A binder for this bacterial Xre family DNA binding protein has to fit a site where charge and grease sit side by side. Arginines lie near glutamates, so a group that attracts one may repel its neighbor, and the exposed nonpolar side chains are scattered among glutamines and loop backbone. Every structure here is computed, and each gain or loss in binding reflects a model's assessment of the interface, not a measurement.

Target sequence: MPGKIGNHIRQLRFAHGQMTQEALAQAVGITRQTVIALEAERYAPSLDLALRLAAEFGIGVDRVFFRRDADGMPPAPLPTEPTT

Starting minibinder, 94 residues: SKKEKAMLKLFDVAKLIAKNLPKVLKNLEKAEKSFKKDIKKALKKGSKKAIKKVYTKAIIAVAEEEDDLMKAAKKGGLGAALPEYYNLIPIIQN

The two are predicted to dock like this:
């Protein structure tokens, strides 16, 4: 899935005991280069890999990955209407 | 631009952490030089695709050094620089 799926992997690694790219790669059975490519959003992971990454961080897959909008931005809450 | 300033700052923070890692520092300096050249060219063309490709290449180049940077920051007492490193990346990617 090119370019449409964003992620929080880099931030989660840092928050998860400052985990290295290599440590995450070993934990989920991929290469360090694949971790780098995922974090840079070069491609989207398979569902199986996405679930393994989420399990590693102990959170739902929807907390690790998100779909960017047409402008390439993360999801945002719906705007509220003006009160007047 | 805000992204350009953030990317240049990311190189500066990474090089600070790498001050005692000559190979890592050399790699970061090469990547920074390439970024400065490539971003100027991409901005002149005005292609969103070319601009995104330049930032992605720069992020990957820094990311290739990241495990060594993390280890060096912990050993060298530069752990406080790591939050700044990680806080800059979303500015560049979003």
């Amino acid at each position: 899935m090119p370019g449409k799926i964003g992620n929080h992997i880099r931030q989660l690694r840092f928050a998860h005991g400052q985990m290295t790219q290599e440590a995450l790669a070993q934990a989920v059975g991929i290469t360090r280069q694949t971790v780098i490519a995922l974090e840079a959003e070069r491609y989207a992971p398979s569902l199986d890999l996405a679930l393994r990454l989420a399990a590693e961080f102990g959170i739902g897959v929807d907390r690790v990955f998100f779909r960017r909008d047409a402008d390439g931005m993360p999801p945002a809450p719906l705007p509220t209407e003006p009160t007047t | 631009s805000k992204k350009e300033k953030a990317m240049l700052k990311l190189f500066d923070v990474a090089k600070l952490i790498a001050k005692n890692l000559p190979k890592v520092l050399k790699n970061l300096e090469k990547a920074e030089k390439s970024f400065k050249k490539d971003i100027k060219k991409a901005l002149k063309k005005g292609s969103k695709k070319a601009i995104k490709k330049v930032y992605t290449k720069a992020i990957i180049a820094v990311a290739e050094e990241e495990d060594d940077l993390m280890k060096a920051a912990k050993k060298g007492g530069l752990g406080a620089a790591l939050p700044e490193y990680y806080n800059l990346i979303p500015i560049i990617q979003n």

The binder meets the site with helices 3 and 4 and its C-terminal residue. Helix 3 runs from target Arg42 and Ile36 past Gln21 to the loop around Gln18, while helix 4 lies against target Arg10 and Phe14. Each variant is built on the current lead, initially this starting design, and compared with it.

The first variant is M70I/A80G. Binder Met70, in helix 3, rests against target Gln18, Met19 and Thr20, while binder Ala80, in helix 4, has no steady contact. The pair is predicted to strengthen binding and becomes the current lead. Ile70 keeps only the contact with target Thr20, and Gly80 stays off the interface. Nearby, binder Lys74 gains a hydrogen bond to the backbone of target Gly17, binder Leu82 moves from target Phe14 to Gln18, and binder Glu66 loses its hydrogen bond to target Gln21. A compact branched side chain may seat the target loop better, though neither change is tested alone.

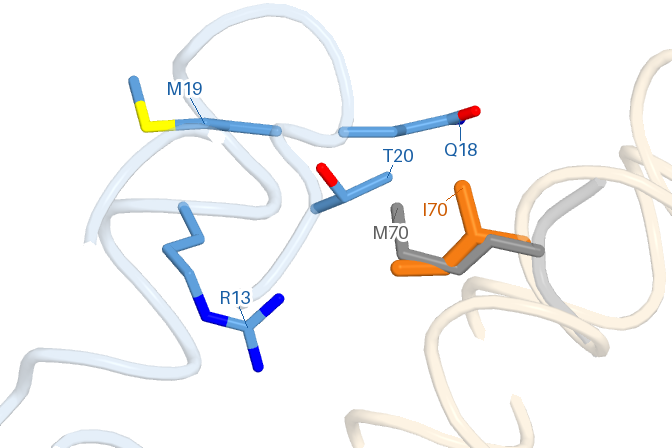
M70I beside target Gln18, Met19 and Thr20, with the old side chain in gray, the new one in orange and target residues in blue. The close-ups each come from a single predicted structure, whose polar contacts are dashed; the text goes by what most predictions agree on, which may be fewer bonds.

K5I/A63D/E64D/E65N alters helix 1 and the middle of helix 3. Binder Ala63 sits against target Ile36 and makes a backbone hydrogen bond with Gln21, and binder Glu64 bonds to target Arg32 and Gln33. Binder Glu65 only grazes target Arg32, and binder Lys5 has no regular partner. Predicted binding weakens sharply, and the model cannot place the binder reliably. Burying a charge in the alanine's space is a plausible cause, but shortening Glu64 could also matter.

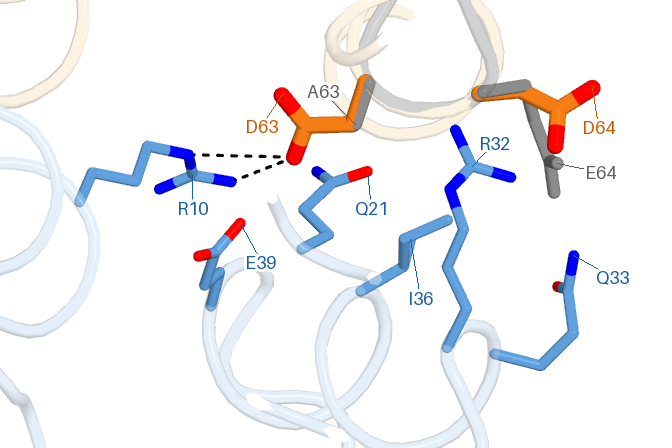
A63D and E64D with target Gln21, Arg32, Gln33 and Ile36.

In E66V/K71E, the binder glutamate being replaced forms salt bridges with target Arg10 and Arg13 and leans on Gln21, whereas binder Lys71 just brushes target Thr20. These helix 3 changes are predicted to weaken binding greatly. No dependable binding mode emerges, probably because valine cannot pair with either arginine.

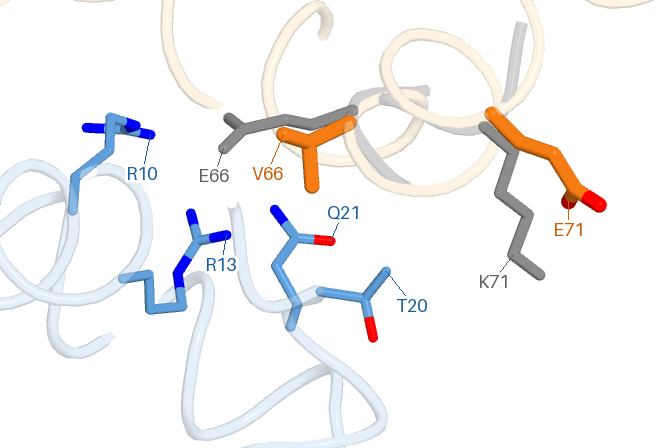
E66V and K71E laid onto the earlier design's pose, near target Arg10, Arg13, Thr20 and Gln21.

A63I/E64K/Y86K/Q93M spans both contact helices. Binder Ala63 and Glu64 face target Ile36 and Arg32 respectively, binder Tyr86 lies on target Arg10 and Phe14, and binder Gln93 hydrogen bonds to the backbone of target Glu39. The combination is predicted to weaken binding substantially. Ile63 and Lys64 both touch target Ile36, which binder Ile60 no longer reaches. Lys86 still meets target Arg10 and Phe14, and Met93 settles on target Ala40 and Glu41. The salt bridge from position 64 is gone, and placing lysines beside target arginines likely costs more than the new packing returns.

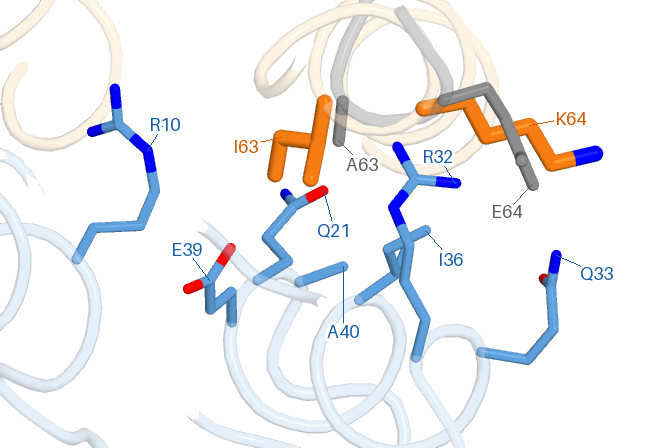
A63I and E64K among target Gln21, Arg32, Gln33 and Ile36.

I59R/E66N/K74N stays within helix 3. Binder Ile59 lightly touches target Arg10, binder Glu66 bridges target Arg10 and Arg13, and binder Lys74 holds the target loop at Gly17 and Gln18. Modelled binding becomes much weaker, and the placement of the binder is uncertain. Asparagine is polar but, like the earlier valine, uncharged, which suggests that position 66 needs its acid. An added arginine near target Arg10 may compound the loss.

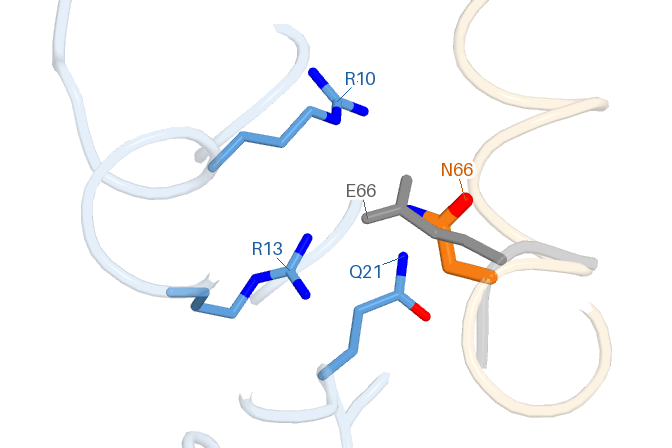
E66N superposed on the earlier design's pose, with target Arg10, Arg13 and Gln21.

K52V/N94Y changes binder Lys52, in helix 3 and marginally in contact with target Gly3, and the terminal binder Asn94, which hydrogen bonds to target Arg68 and rests on Pro74. The prediction is a large weakening of binding. Val52 makes no steady contact, and Tyr94 lies on target Met73 and Pro74 without the hydrogen bond. Losing that bond may contribute, but such local differences hardly explain the size of the drop.

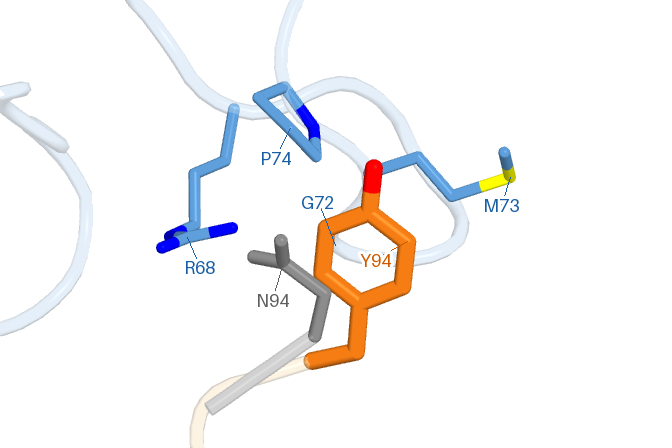
N94Y alongside target Arg68, Met73 and Pro74.

Y55I/I70V pairs two helix 3 positions: binder Tyr55, which has no stable contact, and binder Ile70, which touches target Thr20. This variant is predicted to weaken binding. Ile55 remains off the interface, and Val70 only skims target Gln18. Binder Lys74 switches its hydrogen bond from target Gly17 to Gln18, and binder Leu82 leaves that glutamine. Valine may be too short to support the loop, although removing the tyrosine could also disturb the binder's own fold.

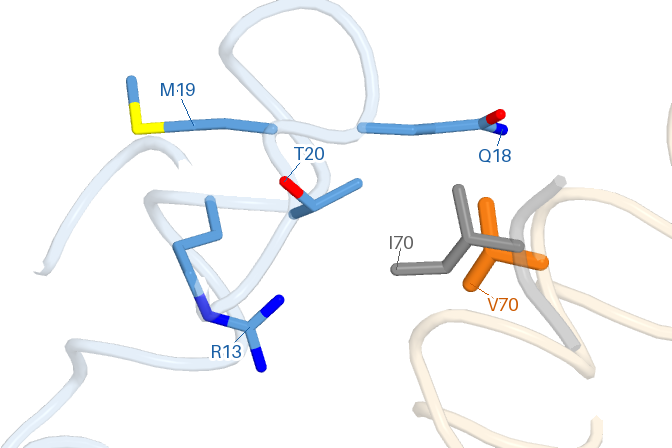
I70V next to target Gln18, Met19 and Thr20.

With E64F/N94D, the residues replaced are binder Glu64, partner to target Arg32 and Gln33, and binder Asn94, partner to target Arg68 and Pro74. Binding is expected to weaken. Phe64 retains the backbone hydrogen bond with target Arg32 and reaches Ile36, while Asp94 forms a salt bridge with target Arg68. These new contacts apparently do not repay the glutamate's lost polar interactions, though the aspartate may carry a cost of its own.

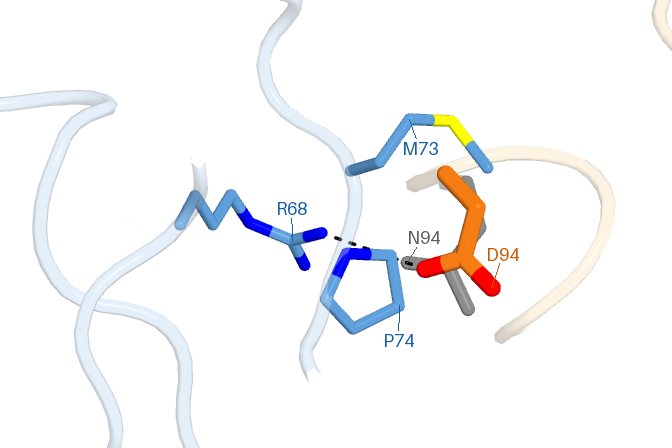
N94D with target Arg68, Met73 and Pro74.

G76A/L82M/P83E/Q93E mostly concerns helix 4. Binder Leu82 touches target Gln18, binder Pro83 touches target Phe14, and binder Gln93 bonds to the backbone of target Glu39; binder Gly76, in helix 3, has no steady partner. The set is predicted to strengthen binding, and all four changes pass into the current lead. Met82 and Glu83 both lie against target Phe14, Ala76 stays clear, and binder Ile70 adds contact with target Gln18. Glu93, despite sitting near target Glu41, forms a salt bridge with target Arg10 as binder Glu66 loses its own to that residue. Fuller cover of the aromatic ring and a separate acid for each of target Arg10 and Arg13 are both plausible contributors.

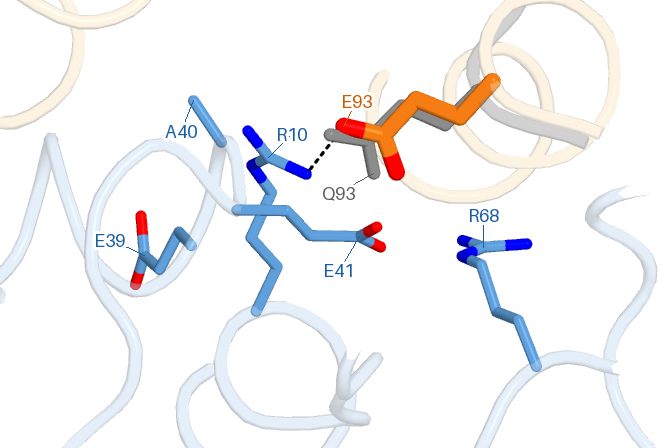
Q93E amid target Arg10, Glu39, Glu41 and Arg68.

K71W/E83D/N94T changes binder Lys71, at the fringe of target Thr20, binder Glu83, on target Phe14, and binder Asn94, which meets target Arg68, Met73 and Pro74. Computed binding weakens markedly. Trp71 finds no lasting contact, Asp83 stays on the ring, and Thr94 merely grazes target Gly72. Binder Met82 comes off target Phe14, and binder Ile70 and Lys74 each lose an interaction with target Gln18. The interface seems to loosen in several places at once.

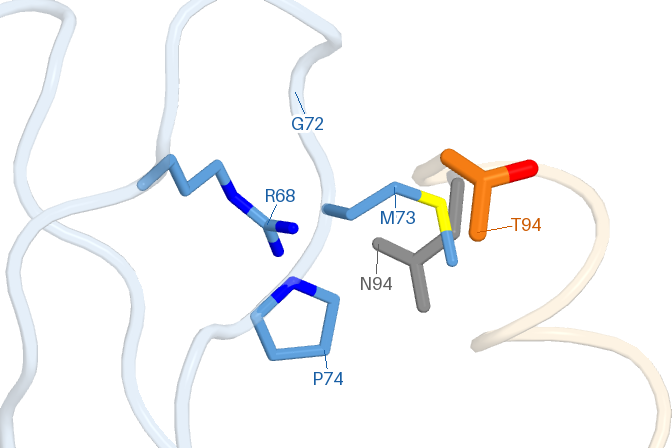
N94T near target Arg68, Gly72, Met73 and Pro74.

In K71S/M82N/Y86V/I89E, binder Met82, Tyr86 and Ile89 together cover target Phe14 and Arg10, and binder Lys71 scarcely reaches target Thr20. The changes are predicted to weaken binding severely. The binder shifts, leaving Ser71 and Asn82 without steady contacts and Val86 against target Gln11 and Phe14. Glu89 pairs with target Arg68 but approaches Glu41, and binder Glu93 loses target Arg10. Helix 4 probably needs its large nonpolar side chains to stay in position.

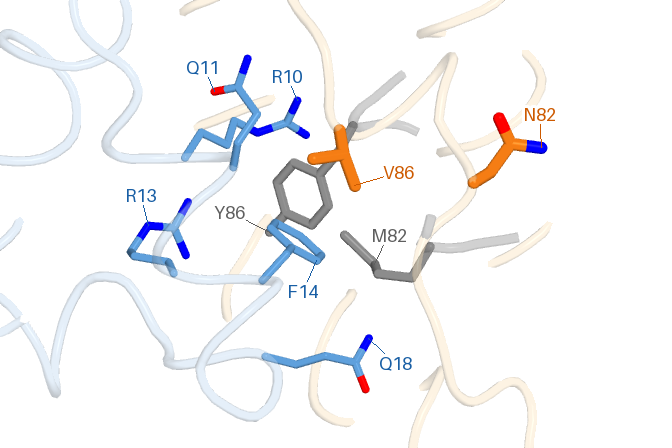
Y86V and M82N with target Arg10, Gln11, Phe14 and Gln18.

Y86F/N94D removes the hydroxyl from binder Tyr86, over target Arg10 and Phe14, and puts a charge on binder Asn94, beside target Arg68. Weaker binding is predicted. Phe86 keeps both partners and adds target Gln18, but binder Met82 loses target Phe14 and binder Lys74 loses its bond to the target Gln18 backbone. Asp94 makes no steady contact this time, so its earlier salt bridge looks unreliable. Either change could be responsible.

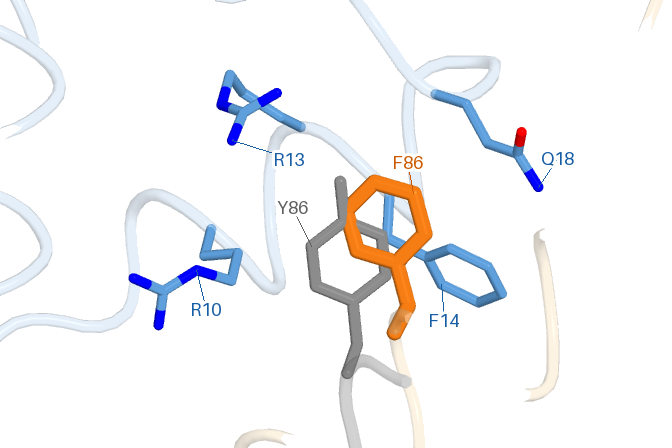
Y86F facing target Arg10, Phe14 and Gln18.

I60V/D67G/E93Y involves three separate contact regions. Binder Ile60 nestles among target Ile36, Ala40 and Arg42, binder Asp67 hydrogen bonds to the backbone of target Gln21 and Glu22, and binder Glu93 pairs with target Arg10. Predicted binding weakens steeply, with no trustworthy arrangement of the complex. Aspartate is well suited to accepting bonds from backbone amides at the start of a target helix. Glycine cannot do this and also destabilizes helices, making it a likely contributor alongside the other two changes.

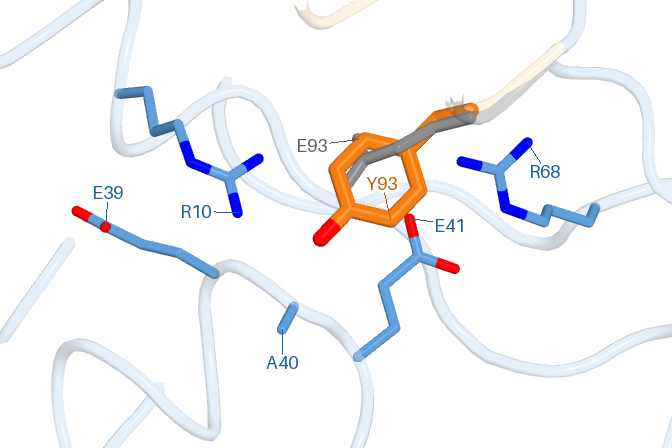
E93Y overlaid on the earlier design's pose, with target Arg10, Glu39 and Glu41.

A63Y/D67E/E83D enlarges binder Ala63, against target Ile36, lengthens binder Asp67, at target Gln21 and Glu22, and shortens binder Glu83, on target Phe14. It is predicted to weaken binding considerably. The model settles on no convincing complex. A tyrosine may not fit the alanine's space, and glutamate may overshoot the backbone that aspartate reaches.

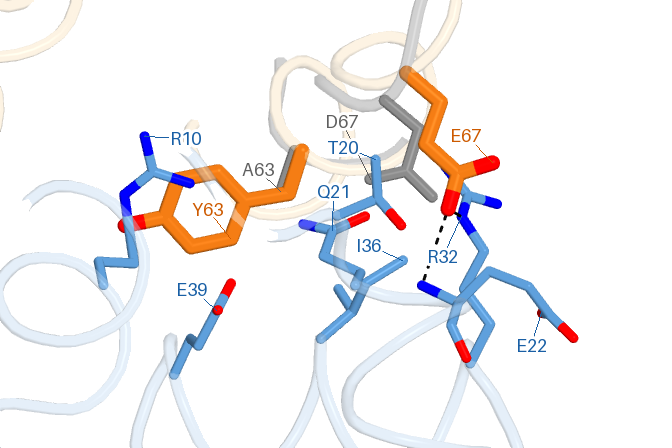
D67E and A63Y with target Thr20, Gln21, Glu22 and Ile36.

I59A/K74R/M82E/E83K changes binder Ile59, at the edge of target Arg10, binder Lys74, bonded to the backbone of target Gly17 and Gln18, and binder Met82 and Glu83, both on target Phe14. Binding is computed to weaken greatly. The new residues largely preserve those contacts, but elsewhere binder Ala63, Glu66 and Tyr86 lose their packing against target Ile36, Gln21 and Arg10 respectively. Altered charges around the aromatic ring may unsettle the center of the interface, though the contacts single out no cause.

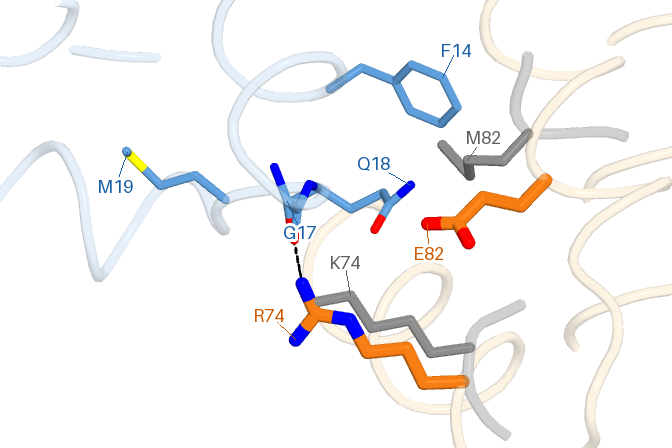
K74R and M82E beside target Phe14, Gly17 and Gln18.

In T56I/E65Q/P90F, binder Thr56 of helix 3 lies against target Arg42, binder Glu65 has no steady contact, and binder Pro90 of helix 4 brushes target Gln11. The variant is predicted to strengthen binding and becomes the current lead. Ile56 stays on target Arg42, Gln65 and Phe90 only graze target Arg32 and Gln11 respectively, and binder Glu64 loses its hydrogen bond to target Gln33. The contacts do not explain the gain. Isoleucine may suit the arginine's nonpolar stem, and removing a proline may steady helix 4.

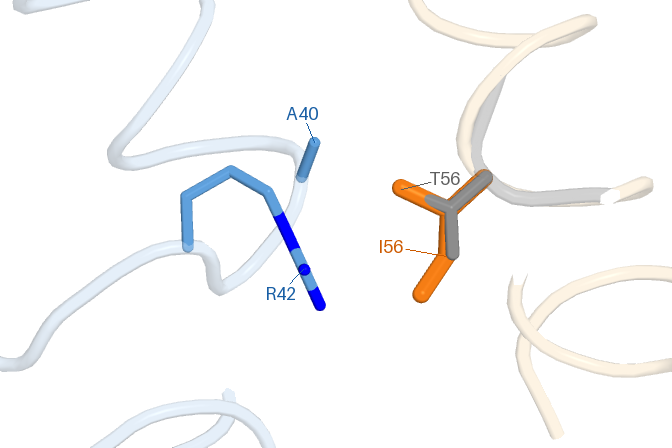
T56I next to target Ala40 and Arg42.

A63D/A76E/E83Q/Y86L replaces binder Ala63, on target Ile36, binder Ala76, away from the interface, and binder Glu83 and Tyr86, which share target Phe14. A large weakening of binding is predicted. Asp63 gains a salt bridge with target Arg10 but sits close to target Glu39. Glu76 and Gln83 have no steady contacts, while Leu86 still touches target Arg10 and Phe14. Repulsion at position 63 and thinner cover of the ring could each outweigh the new salt bridge.

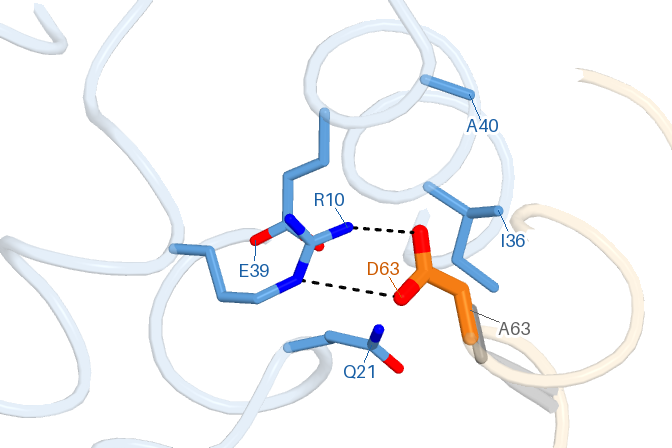
A63D among target Arg10, Gln21, Ile36 and Glu39.

The best design overall carries T56I/E65Q/M70I/G76A/A80G/L82M/P83E/P90F/Q93E. It is predicted to bind far more strongly than the start, and its interface is modelled with confidence.

Final sequence: SKKEKAMLKLFDVAKLIAKNLPKVLKNLEKAEKSFKKDIKKALKKGSKKAIKKVYIKAIIAVAEQEDDLIKAAKKAGLGGAMEEYYNLIFIIEN

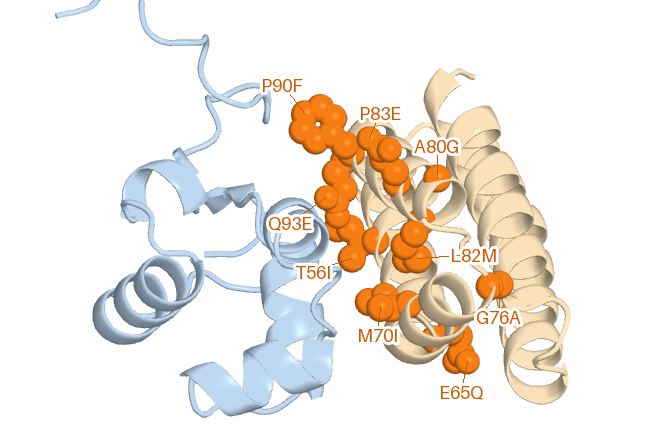
The whole final complex, with the target pale blue, the binder pale orange and side chains that differ from the start as orange spheres.

Because every variant combines changes, the preferences at individual positions are inferences. On binder helix 3, the predictions favor isoleucines at 56 and 60 for the patch formed by target Ile36, Ala40 and Arg42, with a small alanine at 63. They favor acids alongside: Glu64 near target Arg32, Glu66 for target Arg13, and Asp67 for target Arg32 and the backbone of Gln21 and Glu22. Binder Ile70 and Lys74 then hold the target loop around Gln18.

On helix 4, the favored arrangement surrounds target Phe14 with binder Met82, Glu83 and Tyr86, and meets target Arg10 with binder Tyr86, Ile89 and Glu93. A terminal binder Asn94 supplies a neutral hydrogen bond to target Arg68. The predictions argue against bulk or charge at binder position 63, removing or resizing the central acids, lysines facing the target's arginines, and small or charged replacements at 82 and 86. An extra salt bridge or packing contact offers little when it comes at the expense of these positions.